# A nanobody against a gamma-butyrobetaine hydroxylase-like domain

The surface the binder covers consists of beta strands, neighbouring loops and a small part of a helix. It belongs to a gamma-butyrobetaine hydroxylase-like N-terminal domain-containing protein from Planctomycetia, and the sequence shown may be a single domain of that protein.

Target: MALSLDRIEGTTMTPSAINRHDDIKQLQVVWPDGLDVMVSYRQVRLECHCAHCVDEWTGKPLLDPDTVPLDVAIEKLELRGNYAIKISWTDGHDTGLYTWTRLAEITRNDDSSTI

Starting nanobody: QVQLQESGGGLVQAGGSLRLSCAASGNTSNIDFMGWYRQAPGKERELVASIFRSGRTEYADSVKGRFTISRDNAKNTVYLQMNSLKPEDTAVYYCAARVAWSSGSSGDSINIKWYWGQGTQVTVSS

Modelled complex:
């Protein structure tokens, strides 16, 4: 069983910077290995894994994408402990906790269905 | 710009004790976390013990009751007292410090910088 504090380098990195770009509604995540990724606020919001967005028991999505505004934005970005950020969204959703592992999944695997 | 200097590693027999030290220098006022990590050959680096600016401490289950992290604020130094050492404690031990800050009243950005020492070898012989 791995500890839940921080993962070592090589499996999960800690970002070196996380920046809001509100004018274009994108979150920039900069990684220590030089990867610098822009990801839309709506994509990050749709990929929330809190208990309101994903069924804890089955893993099935609970969030209806049609309920997330196209112009959803970040109200507040907070560092939580040594392992995550919390994002408060303009649609009123404020239970979104994104671990470094989750951010890596979002930013290093975002080549999927946006085509 | 934080430099970390580790000392205190070495060879010790099982059941013995060692005390590791990590002295921080440079721009240390924004350090909000210091910790000890270890990495054995062929294994992932793991957190061993941590101390937050508040003084709160946390330990890996494998070392609870045997290891104690402490801090001397006057010297900007963190210690790891390691008692009842076992061969499975053999690893390179790394000191780490985190500097983190955010800008703007609503968190326009979060910046996270980790600083690492060069590592100190701890070898526990049976």

All structures and outcomes here are model predictions, and experiments might show different effects on binding. Residues are numbered sequentially along each chain, without an antibody scheme. Every edit is made to the nanobody, and each design is compared with the incumbent, the best design so far. The first incumbent is the starting nanobody, which cannot be placed reliably on the target.

Design 1. The edits are S to K at position 106 and I to V at position 112, both in CDR3. The predicted change in binding is a decrease. One adds a positive charge and the other shortens a hydrophobic side chain, but neither design docks reliably, so contacts offer no explanation. The incumbent stays.

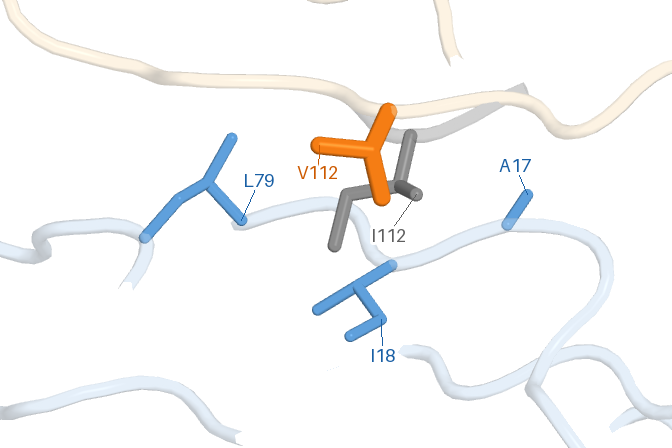
I to V at position 112 near target A17, I18 and L79, with the old binder laid onto the new pose; the old side chain is gray, the new one orange and the target's residues blue. In every panel, a dashed line is a polar contact in that particular model; the text follows the consensus of the predictions, so the two can differ.

Design 2. The edits are S to R at position 106 and G to R at position 107. The expected effect on affinity is detrimental. CDR3 gains bulk and positive charge and loses a flexible glycine. Its placement remains too uncertain to show a cause, and both edits are dropped.

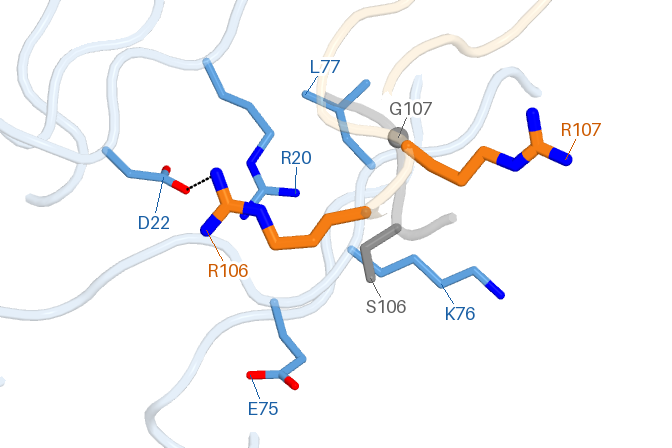
S to R at position 106 and G to R at position 107, with target R20, D22 and L77.

Design 3. CDR3 takes S to N at position 109 and W to Y at position 114. Predicted binding is, tentatively, much improved. A well-defined pose appears, in which the binder's N109 lies against target N19 and hydrogen-bonds to it and to the backbone of R20, while its Y114 rests on target T14. An amide both donates and accepts hydrogen bonds, which plausibly suits this polar stretch. The edits share the credit, and this design becomes the incumbent.

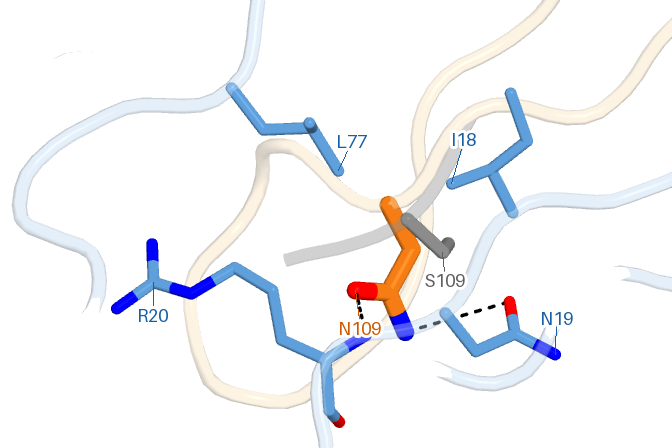
S to N at position 109, with target I18, N19, R20 and L77.

Design 4. Should R to K at position 98 and Y to K at position 114 be adopted, the target is predicted to be held more weakly. In CDR3, R98 lies against target L79 and hydrogen-bonds to the backbone of G81, whereas K98 bonds to target T14 and N82. K114 loses the tyrosine's contact with T14, and the binder's N109 loses its bond to N19. The new polar contacts apparently fail to repay these losses, and the incumbent stays.

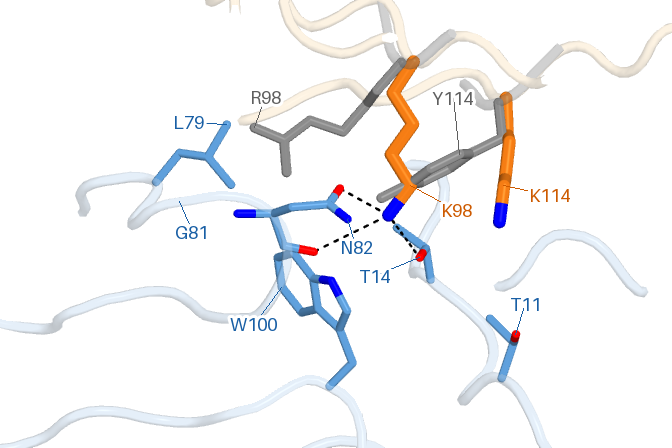
R to K at position 98 and Y to K at position 114, with target T14, L79, G81 and N82.

Design 5. The edits are N to S at position 109 and I to N at position 112. The computed change in binding is a large decrease. The incumbent's I112 nestles against target T14 and W100 and pairs backbone to backbone with S16. A polar residue probably suits that spot poorly, but the amide at 109 disappears too, so the blame cannot be divided. The pose becomes uncertain, and neither edit is kept.

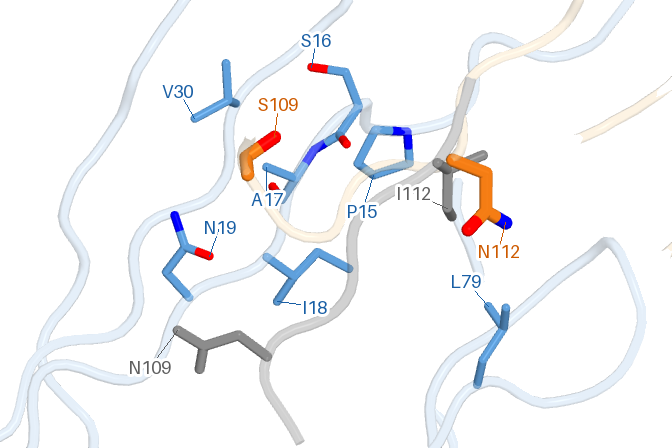
N to S at position 109 and I to N at position 112, laid onto the earlier pose near target S16, I18 and N19.

Design 6. CDR3 takes S to A at position 106 and D to G at position 108. The modelled effect on affinity is detrimental. The binder's D108 forms a salt bridge with target R20 and a hydrogen bond to the backbone of L77, while glycine only grazes these residues. A106 loses the serine's contact with R20, N109 its bond to target N19, and I110 its contact with target I85. Removing the charge pair is a likely cause, and the incumbent stays.

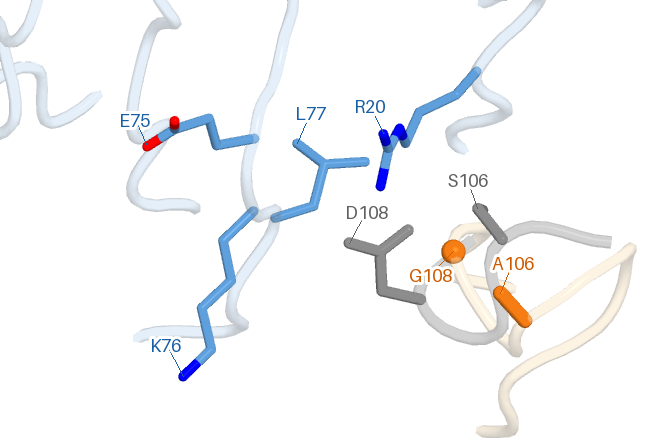
S to A at position 106 and D to G at position 108, with target R20 and L77.

Design 7. The edits are F to L at position 52 in CDR2, with I to L at position 110, I to G at position 112 and Y to W at position 114. Predicted binding is, tentatively, much reduced. The incumbent's F52 covers target G81 and N82, and its I110 pairs with the backbone of target I18 while lying against L77, E78, L79 and I85. Beta-branched isoleucines favor an extended backbone, so replacing those at 110 and 112 may undo the strand-like pairing. No dependable pose remains to check this, and all four edits are dropped.

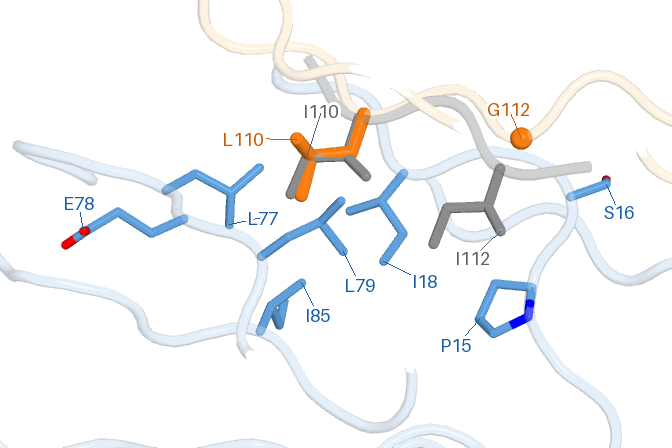
I to L at position 110 and I to G at position 112, with target S16, I18, L79 and I85.

Design 8. With F to N at position 52 and R to P at position 98, the target is expected to be held far more weakly. Both of the incumbent's residues meet the target around G81. Asparagine offers less nonpolar surface than phenylalanine, and proline cannot donate arginine's hydrogen bond and may distort the base of CDR3. Either could explain why the binder no longer docks reliably. The incumbent stays.

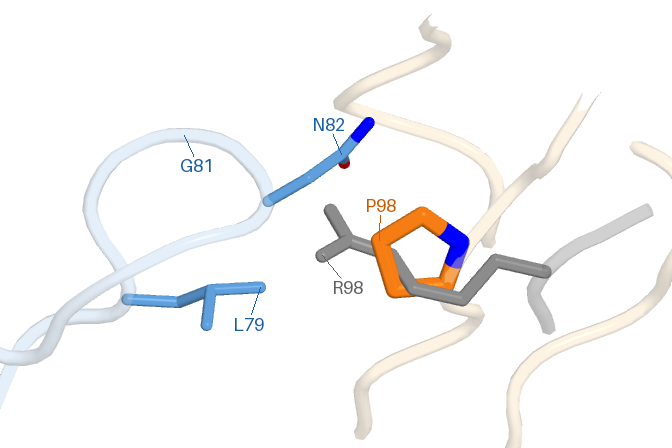
R to P at position 98, with target L79, G81 and N82.

Design 9. The edits are F to S at position 33 in CDR1 and S to P at position 105 in CDR3. The predicted change in binding is an increase. The binder's F33 presses on target N82, which serine only brushes, and the binder's S50 and R98 now hydrogen-bond to N82. Removing the ring may give these polar partners access. Position 105 makes no lasting contact either way, though proline could stiffen the loop, and the adjacent S106 loses its contact with target R20. Both edits pass into the new incumbent.

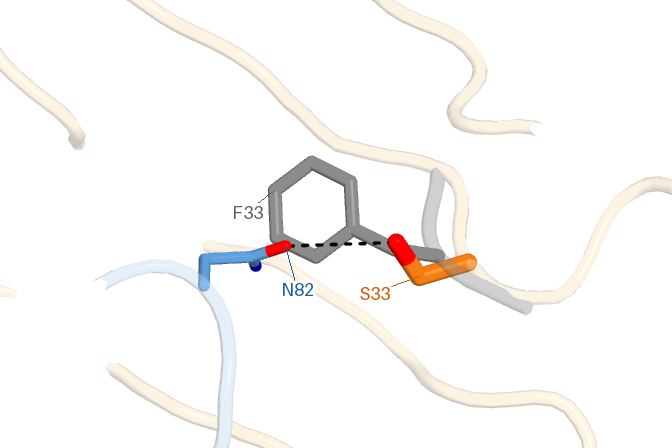
F to S at position 33, with target N82.

Design 10. The edits are F to L at position 52, E to D at position 58, W to N at position 101 and N to R at position 111. The expected effect on affinity is strongly detrimental. The binder's L52 keeps target G81 but loses N82, D58 gives up faint contacts nearby, and position 101 stays clear of the target. R111 settles against target A17, while the neighbouring I110 loses target E78 and I85. Disturbed CDR3 packing may contribute, but no edit is isolated and none is kept.

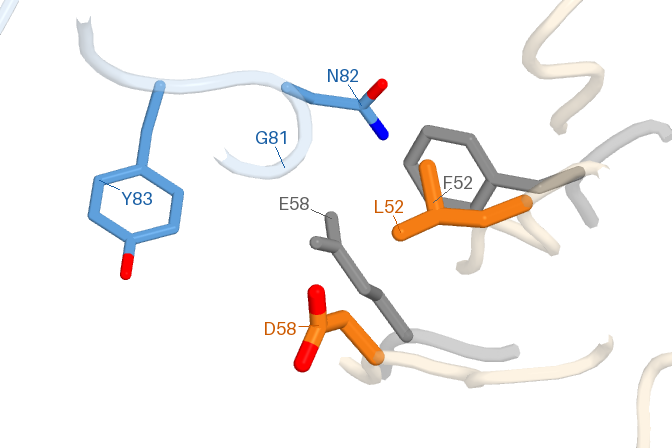
F to L at position 52 and E to D at position 58, with target G81, N82 and Y83.

Design 11. The edits are S to D at position 50 in CDR2 and N to G at position 109. Modelled binding is, tentatively, reduced. The binder's D50 still hydrogen-bonds to target N82, but its R98 no longer does. G109 gives up the asparagine's close fit against target N19 and its bond to the backbone of R20. These losses seem to outweigh a renewed contact between binder S106 and R20, and the incumbent stays.

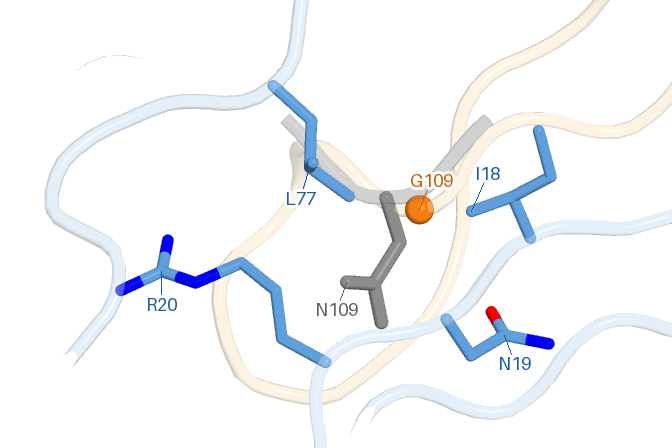
N to G at position 109, with target I18, N19 and R20.

Design 12. Should R to M at position 98 and A to V at position 100 be adopted, the target is predicted to be held more tightly. The binder's M98 rests on target N82, giving up arginine's contact with L79 and its hydrogen bonds to G81 and N82. V100 packs against target L79, which alanine scarcely reaches. Nonpolar cover here plausibly outweighs the lost bonds, even though binder I110 loses target I85. This design becomes the incumbent.

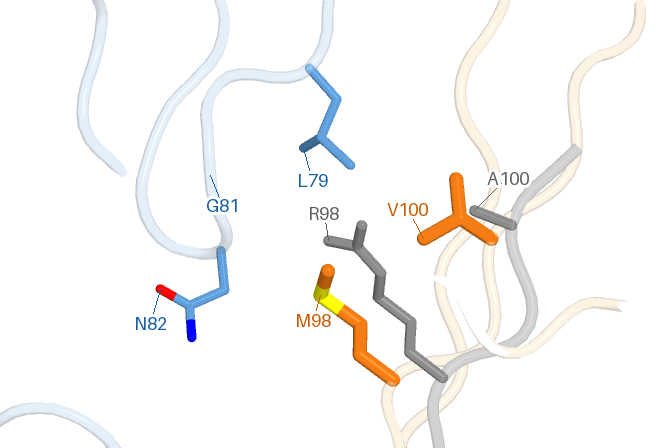
R to M at position 98 and A to V at position 100, with target L79, G81 and N82.

Design 13. CDR3 takes S to H at position 103, I to E at position 110, N to I at position 111 and Y to S at position 114. The computed change in binding is a large decrease. The incumbent's S103 and N111 touch the target only lightly, but its I110 lies against target E78 and L79, and its Y114 against T14. A glutamate beside an acid and a leucine is probably unfavorable, as may be the loss of the ring. The pose becomes unreliable, and the edits are dropped.

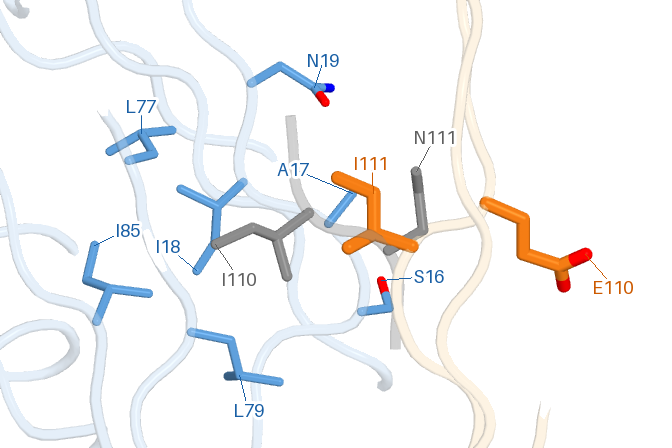
I to E at position 110 and N to I at position 111, laid onto the earlier pose near target I18, L77 and L79.

Design 14. The edits are D to H at position 32 in CDR1, F to L at position 52, E to N at position 58 and S to R at position 106. The predicted effect on affinity is beneficial. The pose shifts, and the binder's H32 lies against target L79, which aspartate only skims, and hydrogen-bonds to the backbone of G81. M98 also reaches L79, L52 keeps G81 and N82 covered, and N58 stays off the target. R106 forms a salt bridge with target D22, despite lying near the like-charged R20. Both L52 and R106 appear in earlier losing designs, so their value may depend on context. All four edits enter the new incumbent.

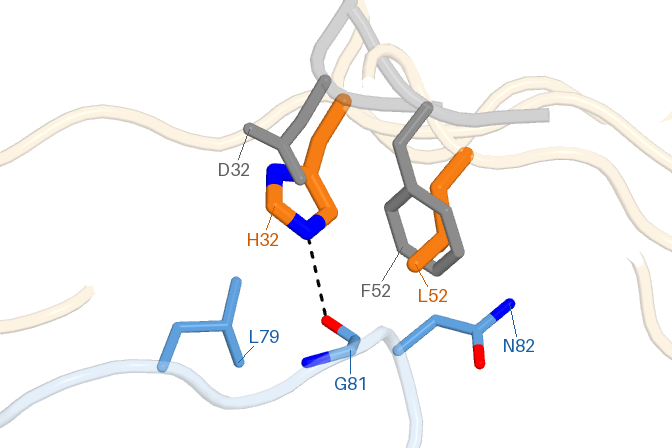
D to H at position 32 and F to L at position 52, with target L79, G81 and N82.

Design 15. The edits are L to D at position 52 and D to K at position 108. Predicted binding is, tentatively, much reduced. The binder's D52 leaves target G81 and N82. K108 trades the salt bridge with target R20 for one with D22 and a backbone bond to R20, while R106 loses its hold on both. In the shifted pose, binder I112 gains target I18 and Y114 bonds to the backbone of N82, but M98 loses L79. The lost nonpolar cover and reversed charge probably both count, and the incumbent stays.

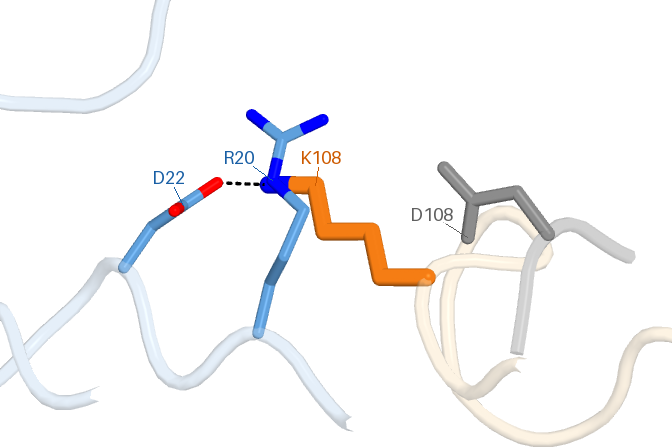
D to K at position 108 with target R20 and D22, the old binder laid onto the new pose.

The best overall is design 14, which has a confidently modelled interface and is predicted to bind far better than the start.

Final nanobody: QVQLQESGGGLVQAGGSLRLSCAASGNTSNIHSMGWYRQAPGKERELVASILRSGRTNYADSVKGRFTISRDNAKNTVYLQMNSLKPEDTAVYYCAAMVVWSSGPRGDNINIKYYWGQGTQVTVSS

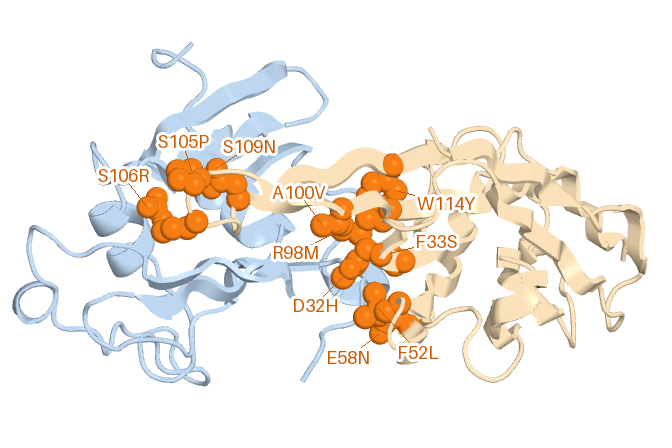
The whole final complex, with the target pale blue, the binder pale orange and the side chains that differ from the start as orange spheres.

The predictions favor a CDR3 that runs along the target like an added strand, with isoleucines at binder positions 110 and 112 pairing with the backbone of target I18 and S16 and packing against L79 and W100. Around them, they favor an acid at 108 for target R20, an amide at 109 for N19, a tyrosine at 114 for T14 and, in the final setting, an arginine at 106 for D22.

At target L79, G81 and N82, they favor histidine at binder position 32, nonpolar side chains at 52, 98 and 100, and small polar ones at 33 and 50. They disfavor polar replacements at 52, 110 and 112, glycine at 108, 109 or 112, lysine at 108 or 114, and proline at 98. Because every design combines edits, each of these preferences is an inference.